Changing a nanobody against a Flavobacteriaceae polyketide cyclase family protein

Our target was a Flavobacteriaceae protein of the polyketide cyclase/dehydrase/lipid transport family, or possibly one domain of it. The site ran along a helical stretch near its C-terminus and took in a short segment of helix and loop from earlier in the chain.

Here is the target: MKKQFIHNIEFQTPASSNSVYDFAKNVERRSEWISIIKKVELLDSPITVGSKFKENTNKGTMILEFTELKPNNKVRYKTIESKGLFADINWDIKETNGKSFVHISFSFQAKGFAKIILPLIFNKIKQGINEDIGILQGLLIS

And here is the starting binder, a 112-residue nanobody: EVQLVESGGGLVQAGGSLRLSCVASGITFNDKASAWYRQPPGNERDWVATIHKSNSVYADSVKGRFTVSRDNAKNTLYLQMNSLEPEDTATYYCWDQANKIWGQGTLVTVSS

Here is the predicted structure of the unmutated complex.
Amino acid sequence: MKKQFIHNIEFQTPASSNSVYDFAKNVERRSEWISIIKKVELLDSPITVGSKFKENTNKGTMILEFTELKPNNKVRYKTIESKGLFADINWDIKETNGKSFVHISFSFQAKGFAKIILPLIFNKIKQGINEDIGILQGLLIS
Amino acid sequence: EVQLVESGGGLVQAGGSLRLSCVASGITFNDKASAWYRQPPGNERDWVATIHKSNSVYADSVKGRFTVSRDNAKNTLYLQMNSLEPEDTATYYCWDQANKIWGQGTLVTVSS
């Protein structure tokens, strides 16, 4: 197995688990909170496990595929085509006492030349994710 | 040219207050998210607060002391900072999500 570079995020929100799940599944909205994403295009509808979407970023284009969808509980998707950087992103959602607890795992692997690059930039990737989560939290309470 | 310009930073004693402003030009603020971040000396940039529509969220370290607001008529985002502490010393940056741009920053120094 190739080395994985993992960043975990946790936060609470007054948004319901249903609202968080619907937001996480609506991947076209990723450009609203992820700073490096210019546009997301659904390739399949309706969204089910196996559905694909395309992300245009400052660093190139990726195609991703939903791998898990459990209503109000889990959204997971992973990169299936890219220039060498592959992500596996997993949302876990739990609702307790009228609040949602959200855990997001960002797991990265590299192939080819990107194997050299990923270790050098991973701290910047983590910092970018940390900053993006601040915007996400604002979007969830609206 | 599209830009965000922060102002209102300076030297203040602990317990004091400052109001930061971020004026947009070439674009207008709207109902999409805008945010404040800060970078303490020698440290990474941290999220401070986000405003989206009429709602705001804050980092735990500033809750109850800082208030973010937006005046669309003046095309300005504000950060009211009260009960300032030396740990609030940082360069404060404005971010607009719709246009994905940063301001240049304004330095806040809180002396003990």

Residues are numbered sequentially along each chain, not by an antibody scheme. Every structure and every verdict on binding came from computation, and none was measured.

At the start, the binder's framework gathered around target E131, with Y37 and W102 against it and R45 forming a salt bridge. Binder T50, H52, N55 and V57, in CDR2, followed the target helix from G134 to S142 just beyond it. In CDR3, binder W95, Q97 and K100 together covered target S31 to S35 and I135. Each mutant was built on the best design so far, which I'll call the current lead, and judged against it.

1. The V57A mutant's affinity for the target was estimated to be lower than that of the current lead. In CDR2, the valine had rested against target Q137 and I141, whereas alanine only grazed them and G138. Losing two methyl groups probably removed useful packing along the helix.

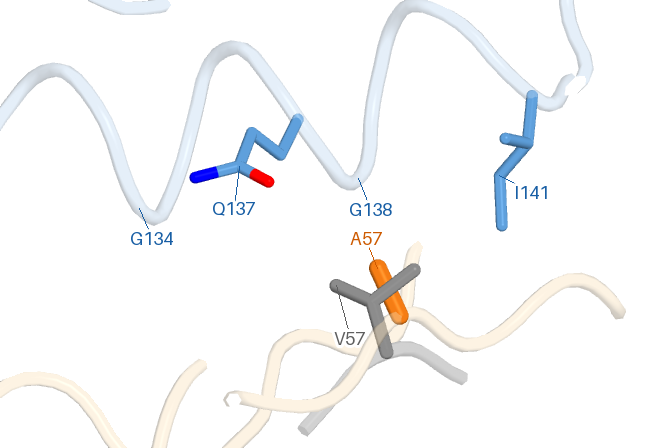
V57A, with the old side chain in gray, the new one in orange, and target G134, Q137, G138 and I141 in blue. Each close-up shows one of several predicted models, with close polar atoms joined by dashes; only those that persist from model to model count as bonds in the text.

2. We assessed N55D, and the binder was predicted to perform about like the current lead. Aspartate, nearly the same shape as asparagine, kept this CDR2 position against target I141 and added a hydrogen bond to target S142. The cost of drawing a charge out of water may have offset that bond. The change was not kept.

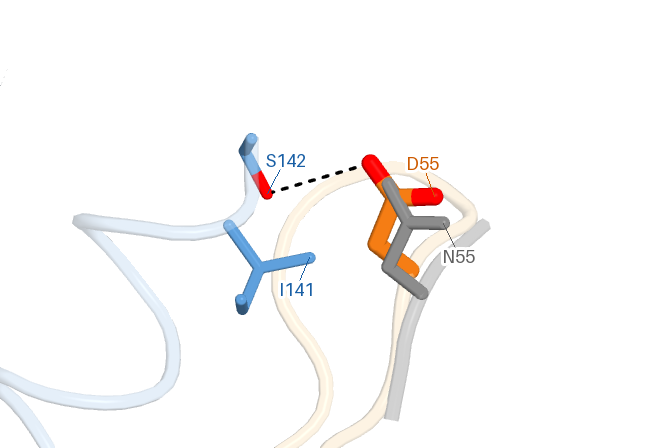
N55D beside target I141 and S142.

3. S56D appeared, in the prediction, to impair binding to the target. Both serine and aspartate made only glancing contact with target I141 from this CDR2 position, so the contacts did not explain the loss.

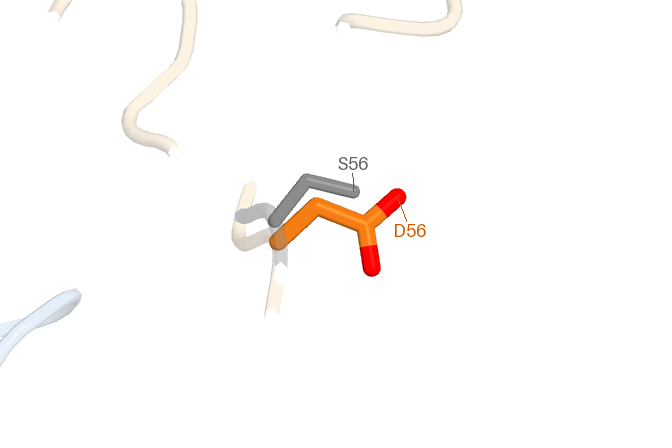
S56D, with no target residue near enough to be drawn.

4. For the N30G mutant, predicted binding deteriorated sharply. This CDR1 asparagine had no consistent contact with the target, yet the mutant could not be placed on it with confidence. Glycine frees the backbone, so it may have loosened a loop that supported the binding surface.

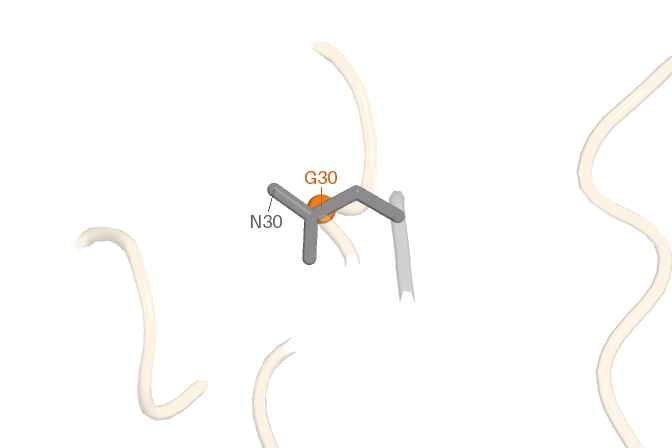
N30G laid onto the earlier design's pose, with no target residue within drawing range.

5. Once N55L was introduced, the nanobody became a much weaker binder in the prediction. Asparagine had lain against target I141, and with leucine no reliable arrangement of the complex emerged. Although leucine can pair well with isoleucine, its bulkier, nonpolar end may have fitted this spot poorly.

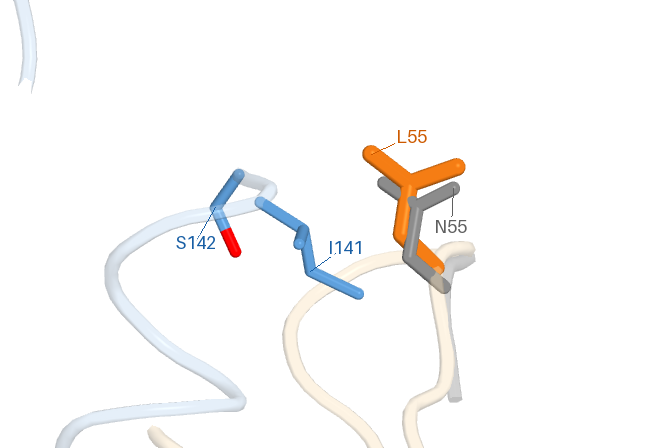
N55L with target I141 and S142.

6. The T50I mutant's affinity was estimated to be far below that of the current lead. This CDR2 threonine had hydrogen-bonded to the backbone of target G134 and nestled against I135 and G138. The mutant's position was uncertain, but isoleucine removes the hydroxyl and adds bulk, and either could have hurt so close to the helix.

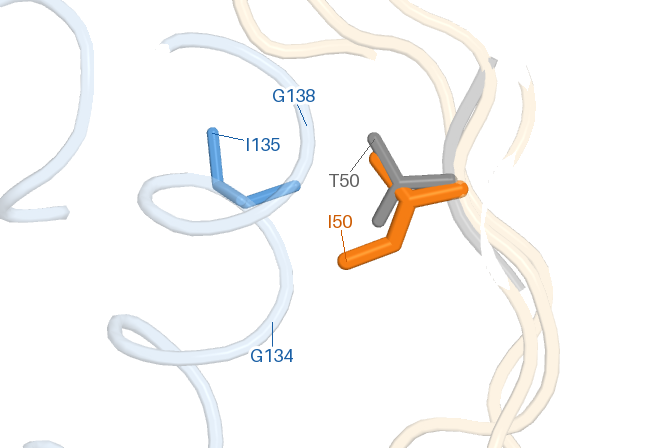
T50I laid onto the earlier design's pose, with target G134, I135 and G138.

7. When S56A was assessed, the modelled binder roughly matched the current lead, which stayed in place. Alanine, like serine, only brushed target I141. The hydroxyl therefore seemed dispensable, and the earlier loss with aspartate may have come from its charge or shape.

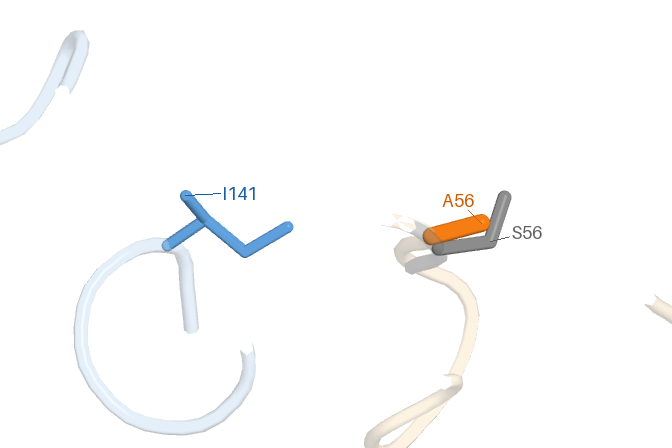
S56A near target I141.

8. K100E appeared to impair predicted binding severely. From CDR3, the lysine had hydrogen-bonded to the backbone of target S31 and I34, and the mutant found no dependable fit. Lysine can donate hydrogen bonds to backbone carbonyls, while a negatively charged glutamate cannot, which plausibly contributed.

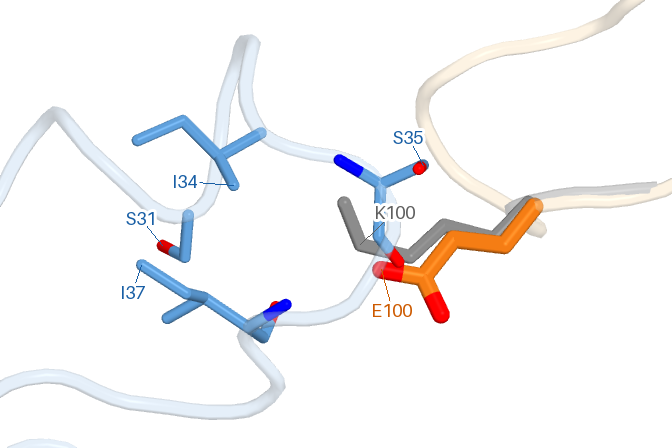
K100E laid onto the earlier design's pose, with target S31, I34, S35 and I37.

9. For the T50P mutant, binding was expected to deteriorate greatly. No convincing complex was obtained. Proline lacks the hydroxyl that threonine could offer the backbone of target G134, and its ring may also have distorted the binder's own backbone.

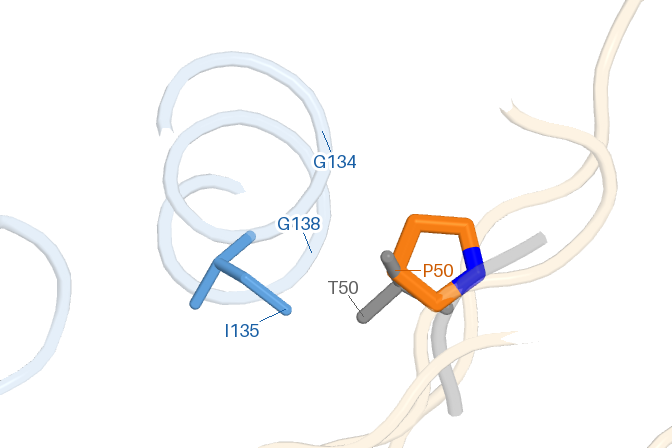
T50P with target G134, I135 and G138.

10. With K100R introduced, the nanobody was predicted to become a far weaker binder. Its placement on the target was unclear, even though the positive charge remained. Arginine's broad, flat tip perhaps could not fit where lysine's compact amine had reached the backbone of target S31 and I34.

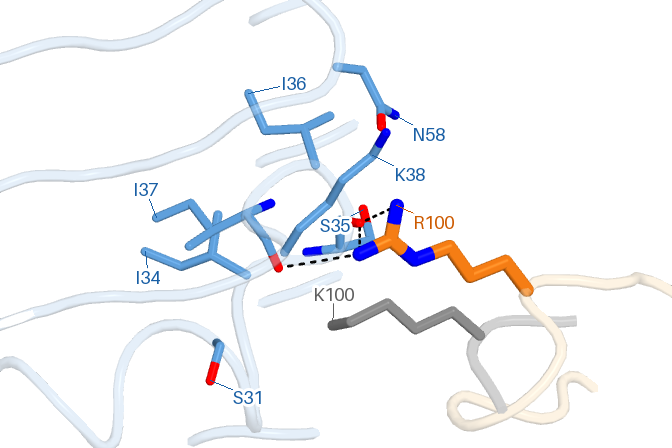
K100R with target S31, I34 through K38, and N58.

11. The Q97S mutant's affinity was estimated to be higher than that of the current lead. In CDR3, glutamine had hydrogen-bonded to the backbone of target S31 and E32 and pressed against E32, W33 and I135. Serine merely skimmed target E32 and I135, so the contacts alone did not explain the gain. Possibly the long side chain had been costly to accommodate. This mutant became the current lead.

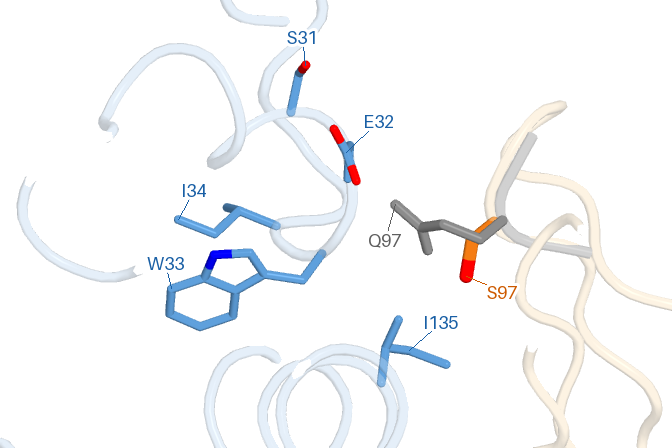
Q97S with target S31 through I34, and I135.

12. We assessed K100V, and the binder was computed to underperform the current lead by a wide margin. The prediction did not settle on a clear binding mode. Short, nonpolar valine had no way to replace lysine's hydrogen bonds to target S31 and I34. Together with glutamate and arginine, it suggested that both lysine's reach and its amine mattered.

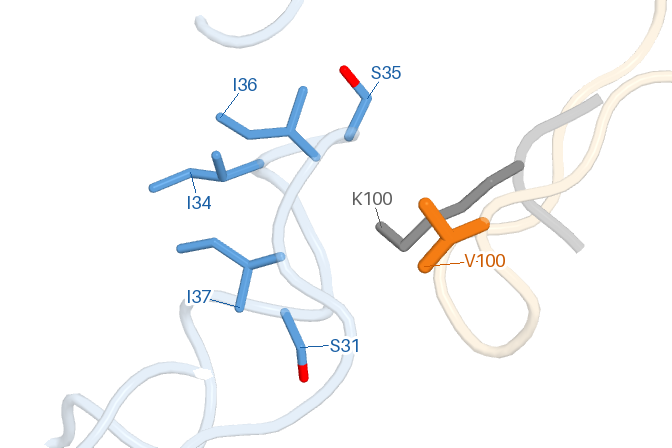
K100V with target S31 and I34 through I37.

13. N55A appeared to improve modelled binding. Alanine kept asparagine's contact with target I141 and also lay against S142. With aspartate neutral and leucine very unfavorable, a reasonable inference was that a small side chain settled most easily at the end of the helix. The change joined Q97S in the current lead.

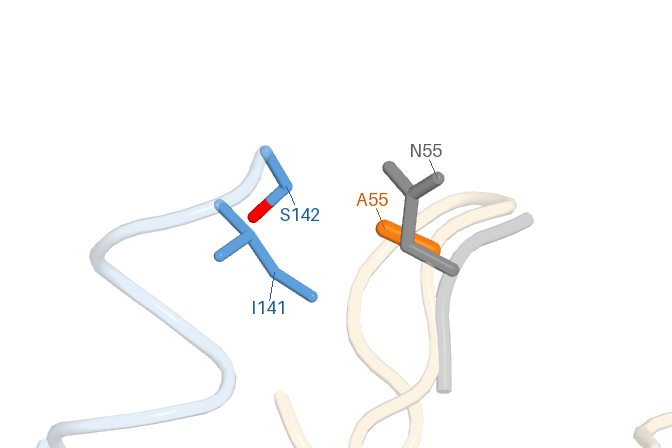
N55A next to target I141 and S142.

14. For the S97F mutant, computed binding deteriorated drastically. Where serine had hardly reached target E32 and I135, phenylalanine pressed on everything from target S31 to S35, as well as I135. Those extra contacts may have meant crowding, which would also fit serine's advantage over glutamine.

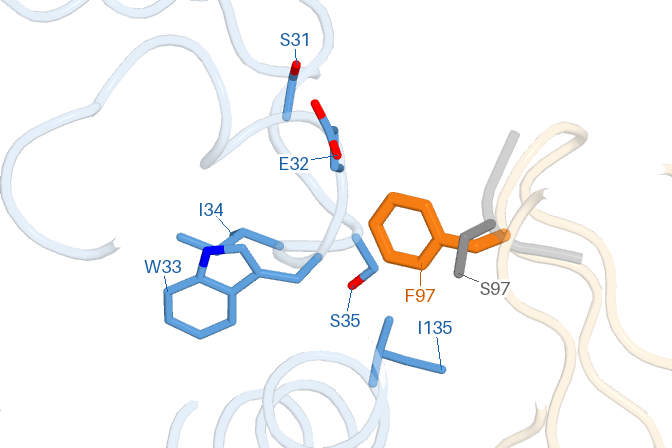
S97F with target S31 through S35, and I135.

15. Once A35M was introduced, the nanobody was expected to be a much weaker binder. This CDR1 alanine had made only faint contact with target I135, and the mutant could not be positioned reliably. There may have been no room for methionine, either against the helix or among the binder's own side chains.

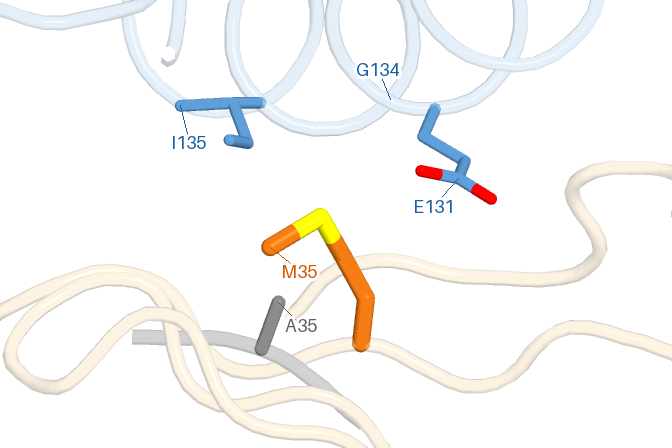
Binder A35M with target E131, G134 and I135.

16. The T50Y mutant's affinity was estimated to be much lower than that of the current lead. Threonine had sat close to target G134, I135 and G138, and tyrosine left the complex poorly defined. Tyrosine does have a hydroxyl, but at the far end of a large ring. All three replacements thus pointed to a need for a short hydrogen-bond donor.

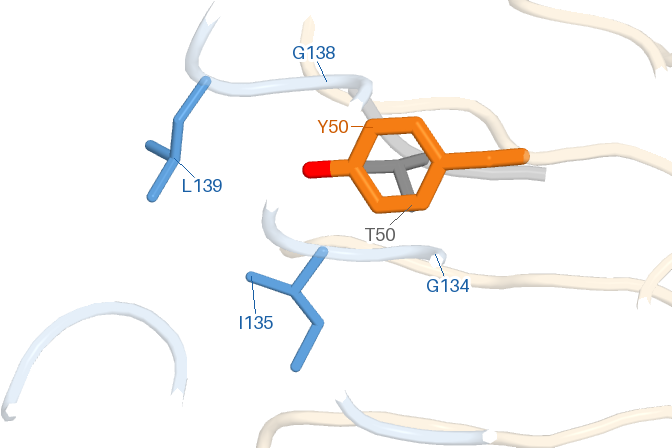
T50Y with target G134, I135, G138 and L139.

17. When W95Y was assessed, the binder was predicted to outperform the current lead. The CDR3 tryptophan had leaned on target S35 and I135, and tyrosine retained only I135. Elsewhere, binder H52 gained packing against target G138 and a hydrogen bond to its backbone, and binder S97 settled onto target I135. Meanwhile, binder T50 lost its packing with target I135, as did binder A55 with target S142. The smaller ring may have let the interface seat itself better, and the change was carried forward.

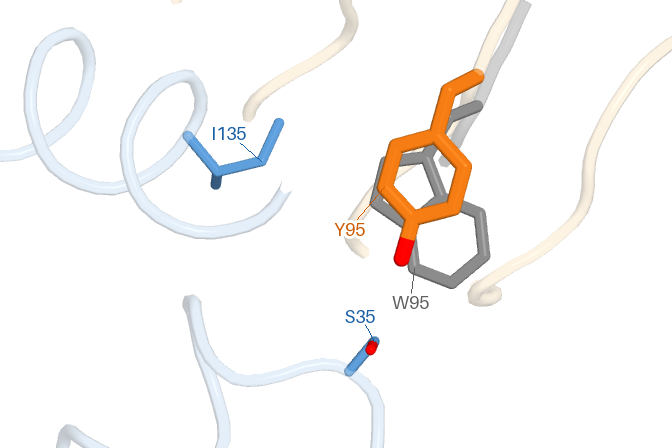
W95Y with target S35 and I135.

18. H52R appeared to impair predicted binding. The CDR2 histidine had rested on target G138 and L139 and hydrogen-bonded to the G138 backbone. Arginine kept L139 and gained packing and hydrogen bonds with target S142, but it lost G138 and brought its positive charge close to target R29. Repulsion and the lost contact probably outweighed the gains, and histidine stayed.

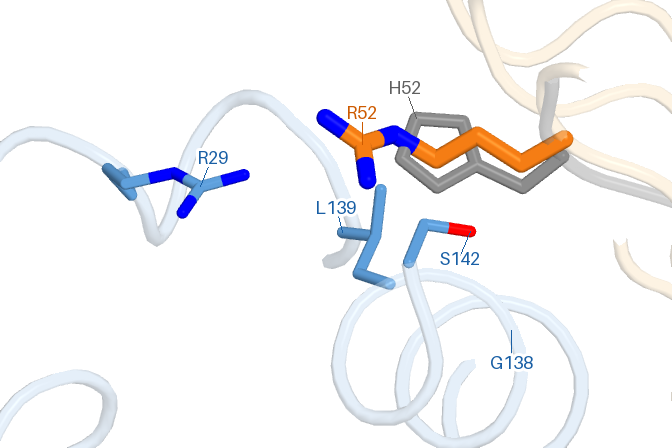
H52R with target R29, G138, L139 and S142.

The best design overall carried Q97S, N55A and W95Y. It was predicted to bind far better than the starting nanobody, and its interface was modelled with confidence.

Here is its sequence: EVQLVESGGGLVQAGGSLRLSCVASGITFNDKASAWYRQPPGNERDWVATIHKSASVYADSVKGRFTVSRDNAKNTLYLQMNSLEPEDTATYYCYDSANKIWGQGTLVTVSS

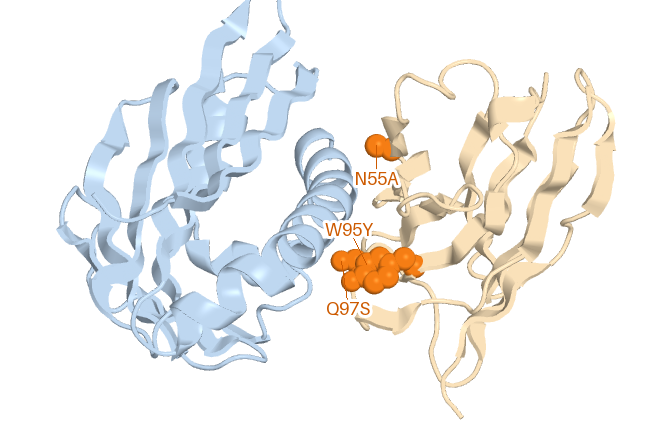
The whole final complex, with the target in pale blue, the binder in pale orange, and the side chains changed by N55A, W95Y and Q97S as orange spheres.

So what did this target want from a binder? In the final model, binder Y37, R45 and W102 held target E131 through a backbone hydrogen bond, a salt bridge and aromatic packing. Binder E44 met target Q127, and binder W47 covered target G134 and Q137. These framework positions were never varied, so their preferences remained untested.

Among the positions that were varied, the predictions favored side chains that hydrogen-bonded to the target's backbone: a short threonine at binder position 50 for target G134, histidine at 52 for target G138, and lysine at 100 for target S31 and I34. Around these, they favored modestly sized packing groups. Against target I141, that meant alanine at binder position 55 but the fuller valine at 57. Against target I135, it meant tyrosine over tryptophan at binder position 95, and a small serine at 97.

The predictions argued against bulk at binder positions 35, 50, 55 and 97, glycine at 30, aspartate at 56, and arginine at 52, near the target's own positive charge. They also argued against replacing binder K100, even with another basic residue. Above all, they favored a comfortable fit over simply adding contacts.